# Editing a nanobody against a SnoaL-like domain

The surface this nanobody covers on its target, a SnoaL-like domain-containing protein, combines a loop of prolines and glycines with a patch of aromatic and basic side chains on a helix and several strands.

Target sequence: MTTQTQTMTTKEVADKLVGLCREGKFKEATESLYSDEIVSMEAGAPPGGSREAKGLKAVKEKGEWWEANHEVHSATVEGPLVAGSHFACTFKLDVTFKPQNRRFVMEEVAVYKVVDGKVVYEEFFYNM

Starting nanobody: EVQLVESGGGLVQAGGSLRLSCVASGIISDYYGMAWYRQPPGNERDWVATIYMGMQYYADSVKGRFTVSRDNAKNTLYLQMNSLEPEDTATYYCWDFYGDIWGQGTLVTVSS

The two are predicted to dock like this:
């Protein structure tokens, strides 16, 4: 009789990611679920910049900036909707952007790809 | 309503430094981004530097010489320009990405 540690399925990764995000634990989601080879794609690019961030270091730095500059008042996450190696969810976050003391609701669709129990690709869709 | 006002331009010798300021009034873009552009005499407006979501981007021609930064408490965007060259002569504009709003510009003249 052989016992093996199982790689998480796409659904298991999706459920864990959504669960952590509903609790506002965005850093924990990144640290526990993302591949070192993650590619993150934003809806648009600034002048001279790219929609794309490659690698876990870059994605964590972006997330750390975001968390340092926002206060999250509430988070609603719908989904996951799972198909094959992909899943999607929506985020609706009531936040204050601290540098401008500006409160607003962020609303976006996120799509993720899972390989070997880790998120390897994320893409966000929102109005610019 | 958002308004952008640049200042700090002037005449400077090659090799010198200037710091430009752009003061923003009102609420700035949801995308957390502003940029500096410049328009050399008789030429098109060229991108210089961007600050966006805590990241900075620079045109190749200014990398290592110019630094963009933001003081959020003062709603002010800065462009520190070092090792200035005559080719840096231009009217410098700040730009708010989301609102597509430009300032009036500040003239920088670099003499040889």

Residues are numbered sequentially along each chain, without an antibody scheme. At the start, the binder's CDR2, CDR3 and framework W47 gather around the target's P46 to G49 loop, while CDR1 reaches target W65, H70, F97, Q100 and R102.

Every structure here, and every gain, loss or tie, is a computed estimate rather than a measurement. Each step tests one edit against the baseline, the best design so far.

## Step 1: Y98->M

Binder Y98, in CDR3, rests against target M128. The predicted outcome of Y98->M is a gain in binding, and the edit enters the baseline.

Methionine keeps the M128 contact, and binder A35 and Y37 now meet target P47. A flexible nonpolar chain may let the binder settle closer around the proline loop.

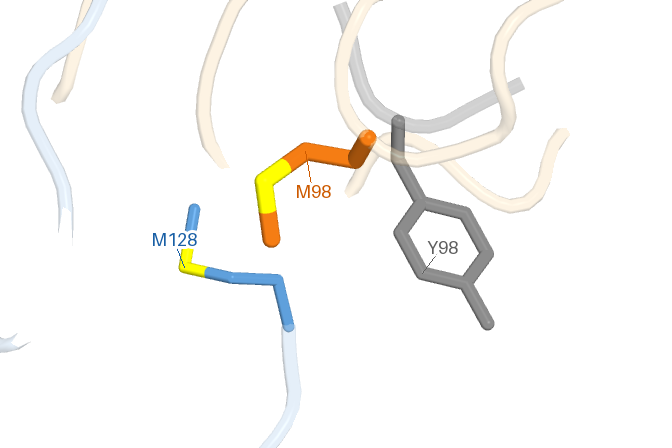
Y98->M beside target M128, with the old side chain gray, the new one orange and the target blue. Throughout, dashed lines are the polar contacts of just the one model drawn; the text goes by what most predictions agree on, which may be fewer bonds.

## Step 2: Y31->T

In CDR1, binder Y31 lies against target R102 and F104. Applied to the baseline, Y31->T is predicted to be binding-neutral, so tyrosine stays.

Threonine only grazes target F97, Q100 and R102. The ring thus appears dispensable, although the contacts do not explain why losing it costs so little.

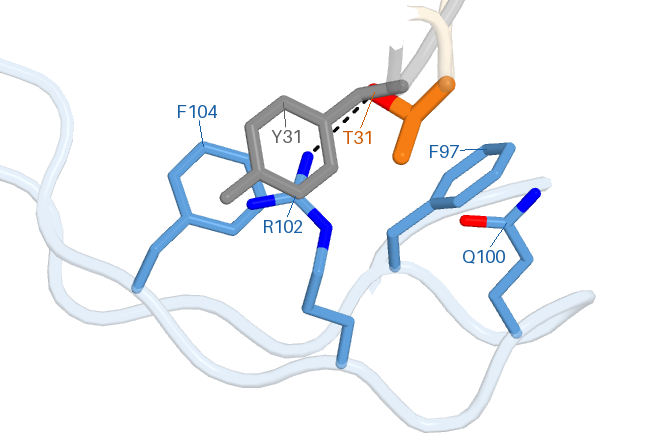
Y31->T with target F97, Q100, R102 and F104.

## Step 3: M53->L

Binder M53, in CDR2, leans on K62 and W65 of a target helix. If M53->L is introduced, binding is expected to weaken, so the edit is dropped.

Leucine keeps W65 but loses K62, and binder Y31 leaves target R102 and F104. Methionine's slender, unbranched chain probably fits along the helix better.

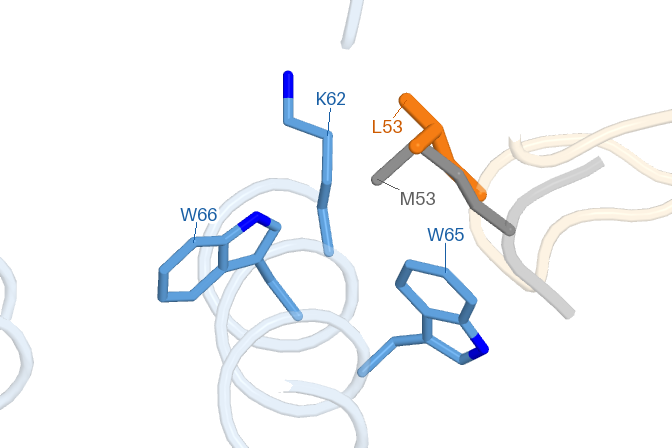
M53->L with target K62, W65 and W66.

## Step 4: T50->S

Binder T50, in CDR2, touches target P47 and hydrogen-bonds to its backbone. With T50->S, predicted affinity falls, and threonine is retained.

Serine preserves the hydrogen bond but packs against target P46 instead. The binder shifts, and despite new contacts elsewhere, its Y32 loses target W65 and the hydrogen bond to H70. Threonine's methyl group may help fix the binder's position.

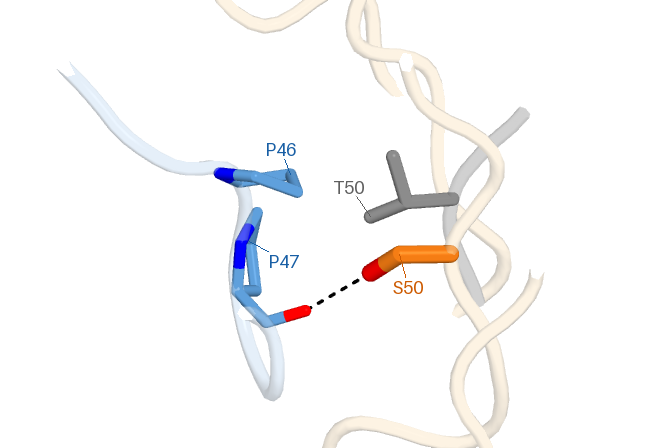
T50->S with target P46 and P47.

## Step 5: Y31->E

This edit puts a negative charge in place of binder Y31, which contacts target R102 and F104. The computed outcome is a loss of binding, and the baseline stands.

Glutamate lies against target F97, with no salt bridge to R102. Since neutral threonine is tolerated, the likely cost is an unpaired charge beside an aromatic surface.

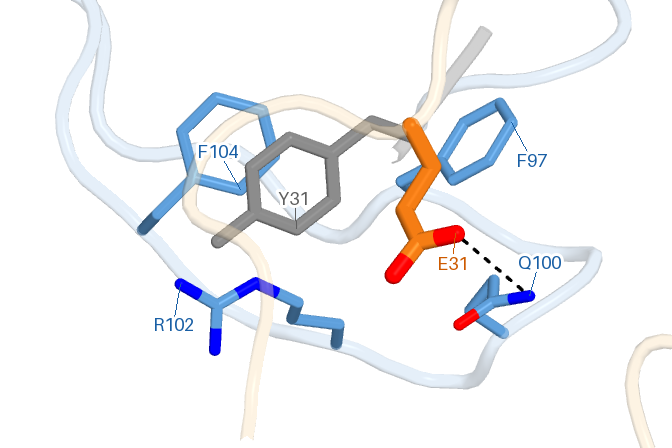
Y31->E with target F97, Q100, R102 and F104.

## Step 6: I27->Y

Binder I27, in CDR1, only brushes target R102 in the baseline. I27->Y disfavors binding in the prediction and is set aside.

The tyrosine finds no lasting partner, and binder Y31 loses R102. The added bulk may disturb CDR1 while offering nothing in return.

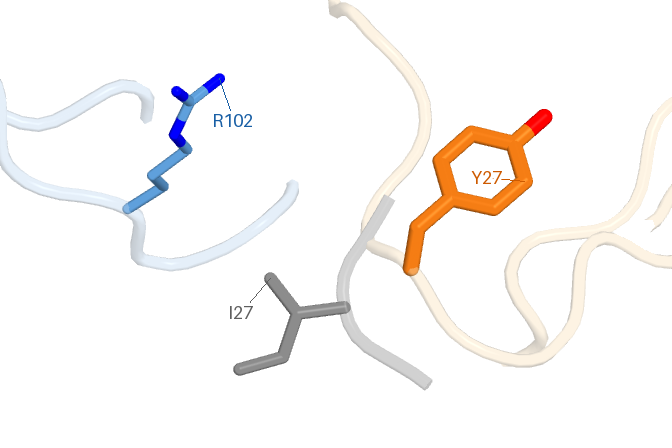
I27->Y near target R102.

## Step 7: Y52->M

Binder Y52, in CDR2, sits against target P46. If it becomes methionine, binding is predicted to weaken sharply, so tyrosine remains.

Methionine touches target A45 and P46, but the binder moves. Its Y31 trades target R102 and F104 for M106, and its Y32 trades W65 for Y126 and M128. Aromatic rings pack well against proline, and a flexible chain probably holds this position less firmly.

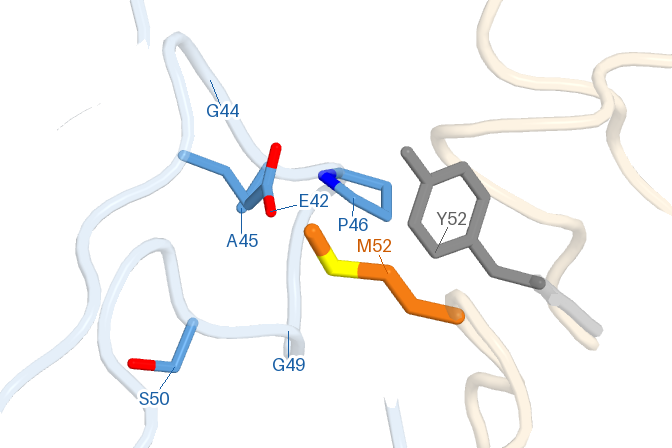
Y52->M with target E42, G44, A45, P46, G49 and S50.

## Step 8: T50->I

Isoleucine keeps the branched shape of binder T50 but lacks the hydroxyl that bonds to the target's P47 backbone. With T50->I, computed affinity falls steeply, and the edit is discarded.

No reliable binding arrangement emerges, so new contacts cannot be assigned. Together with the serine result, this suggests the site needs both threonine's hydroxyl and its snug fit.

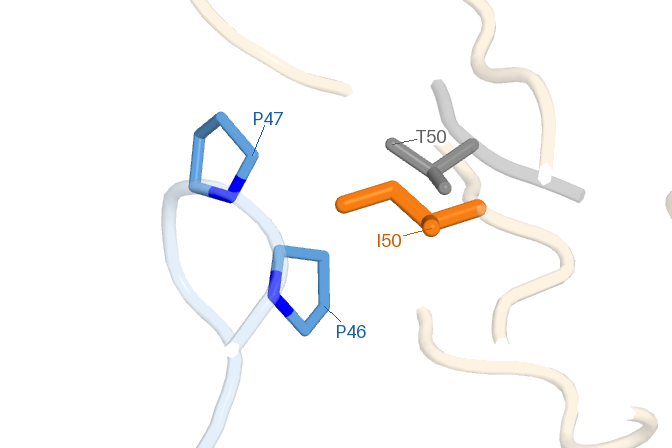
T50->I with target P46 and P47.

## Step 9: Y52->R

Arginine replaces the ring of binder Y52 that rests on target P46. The predicted outcome is a loss of binding, leaving the baseline unchanged.

Arginine keeps P46 and hydrogen-bonds to target Y126 and the G44 backbone. Yet the binder shifts again, with its Y31 leaving target R102 and F104 and its Y32 leaving W65. The new bonds apparently cannot make up for the displacement.

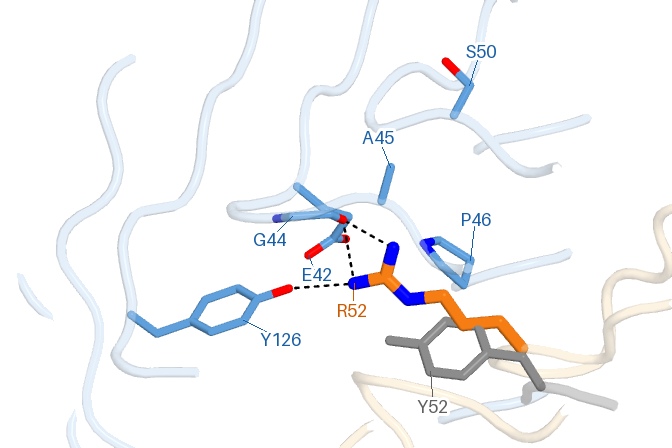
Y52->R with target E42, G44, A45, P46, S50 and Y126.

## Step 10: Y57->V

Binder Y57, in CDR2, spans target P46, G48 and G49. Applied to the baseline, Y57->V is predicted to disfavor binding strongly and is not kept.

Valine reaches only G48. The binder repositions, its Y52 moving onto target G49 while its A35 loses P47 and its Y31 loses R102 and F104. Glycines leave the backbone exposed, and a broad ring probably covers it better than a short branch.

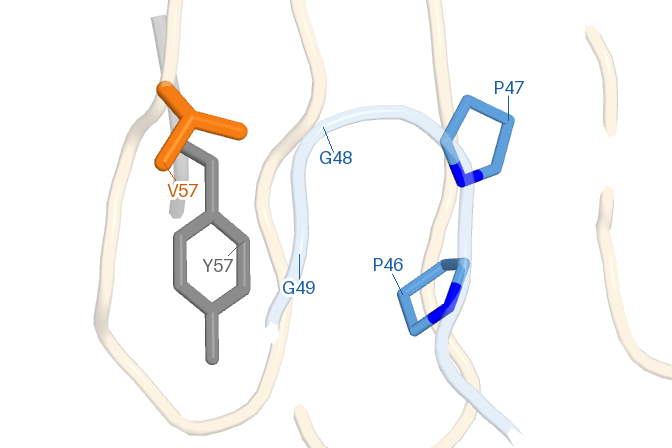
Y57->V with target P46, P47, G48 and G49.

## Step 11: Y52->F

This edit removes only the hydroxyl from binder Y52, the partner of target P46. If it is introduced, modelled binding weakens, so the baseline keeps tyrosine.

Phenylalanine still meets P46, but binder Y32 loses target F97 and binder Y37 loses P47. A ring alone seems insufficient, though no hydrogen bond from Y52 is seen that would explain why.

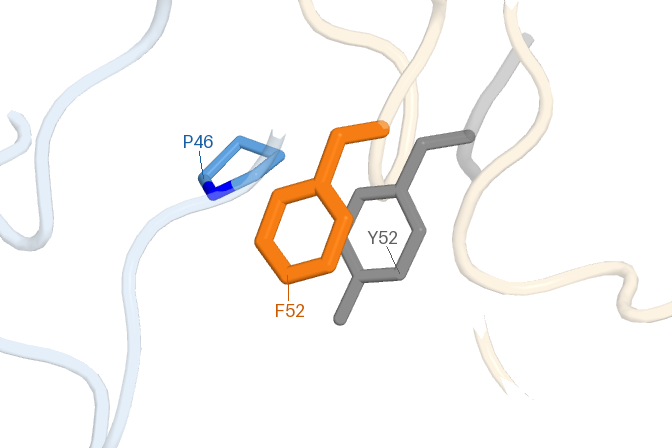
Y52->F against target P46.

## Step 12: Y32->G

Binder Y32, in CDR1, contacts target W65, H70 and F97 and hydrogen-bonds to H70. With Y32->G, predicted affinity falls, and the edit is left out.

Glycine scarcely reaches target F97, and binder Y31 swaps R102 and F104 for M106 and Y126. Losing both aromatic packing and a hydrogen bond is the likely cost, perhaps along with a looser loop.

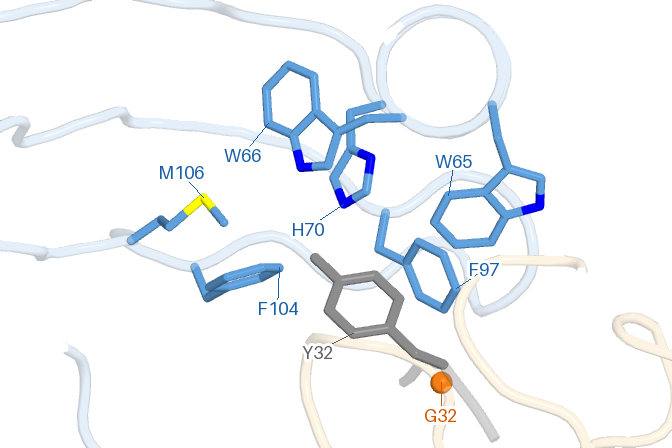
Y32->G with target W65, W66, H70, F97, F104 and M106.

## Step 13: S29->L

Binder S29, in CDR1, lightly touches target R102. The computed outcome of S29->L is a loss of binding, so serine stays.

Leucine merely skims target Q100, and binder Y32 loses target F97. This polar edge seems to offer no pocket for a larger hydrophobic group.

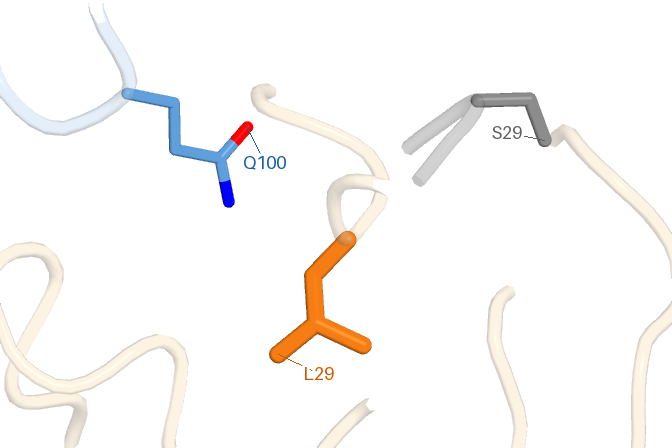
S29->L near target Q100, with the old binder laid onto the new pose.

## Step 14: W95->Y

Binder W95, in CDR3, presses on target P47. W95->Y is binding-neutral in the prediction, and the baseline retains tryptophan.

Tyrosine makes no consistent target contact, and binder Y37 also loses P47. Other binder residues surround that proline, which may explain the tolerance.

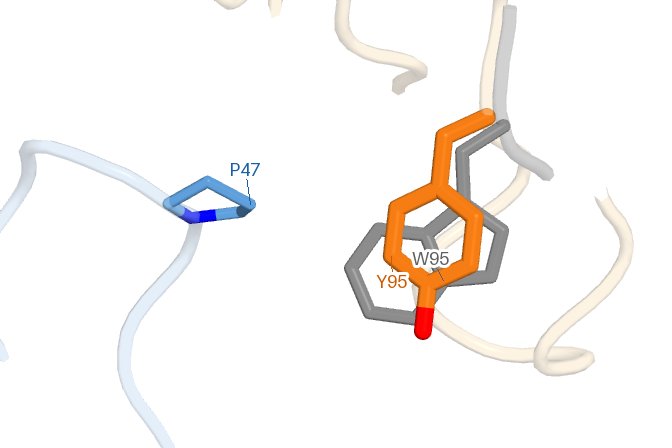
W95->Y near target P47.

## Step 15: D30->S

Binder D30, in CDR1, makes only glancing contact with target Q100. If D30->S is introduced, binding is predicted to improve, and the edit joins the baseline.

Serine has no stable target contact itself. Binder I28, however, gains target R102 and F104, and binder Y31 gains Q100, while Y32 loses target F97. The benefit is probably indirect, with a small uncharged residue letting CDR1 lie differently.

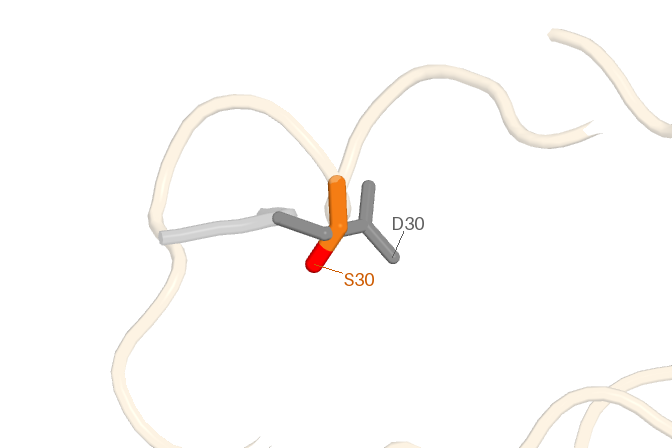
D30->S, with no target residue close enough to be drawn.

## Step 16: M53->F

A rigid ring replaces binder M53, which lies on target K62 and W65. With M53->F, predicted affinity falls sharply, so methionine stays.

Phenylalanine touches both residues, but the binder shifts. Its I28 loses target R102 and F104, and its Y31 loses target F97. As with leucine, a wider, less adaptable side chain seems to unseat CDR1.

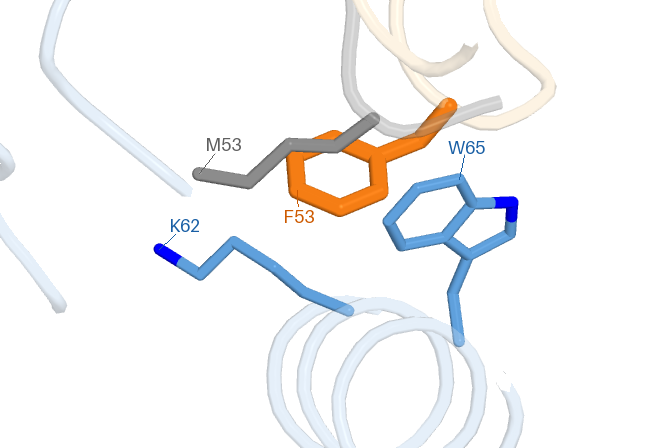
M53->F with target K62 and W65.

## The resulting design

The best design carries Y98->M and D30->S. It is predicted to bind far better than the starting nanobody, with moderate confidence in the modelled interface.

Final sequence: EVQLVESGGGLVQAGGSLRLSCVASGIISSYYGMAWYRQPPGNERDWVATIYMGMQYYADSVKGRFTVSRDNAKNTLYLQMNSLEPEDTATYYCWDFMGDIWGQGTLVTVSS

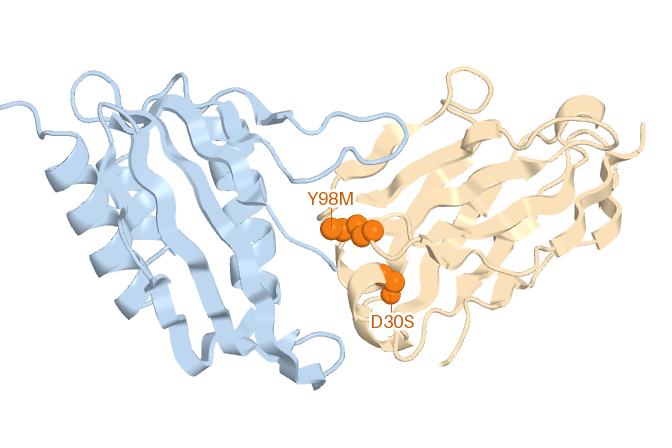
The whole final complex, with the target pale blue, the binder pale orange and the side chains that differ from the start as orange spheres.

## What this target wants from a binder

The predictions favor a close fit around the target's P46 to G49 loop. On the binder, that means threonine at 50 to bond with the P47 backbone, tyrosine at 52 against P46, and a broad ring at 57 over the glycines. Binder W47 and F97 also line this loop but are untested, while position 95 accepts either tryptophan or tyrosine.

Beyond the loop, the predictions favor binder Y32 against target W65 and H70, and flexible methionines at binder positions 53, on the helix, and 98, on target M128. In CDR1, small, neutral serine is preferred to aspartate at 30, and either tyrosine or threonine serves at 31.

The predictions argue against extra bulk at binder positions 27 and 29, a negative charge at 31, and branched or aromatic replacements at 53. They also caution against judging an edit by its own contacts, since several CDR2 edits keep or add local contacts while pulling CDR1 away from its partners on the target.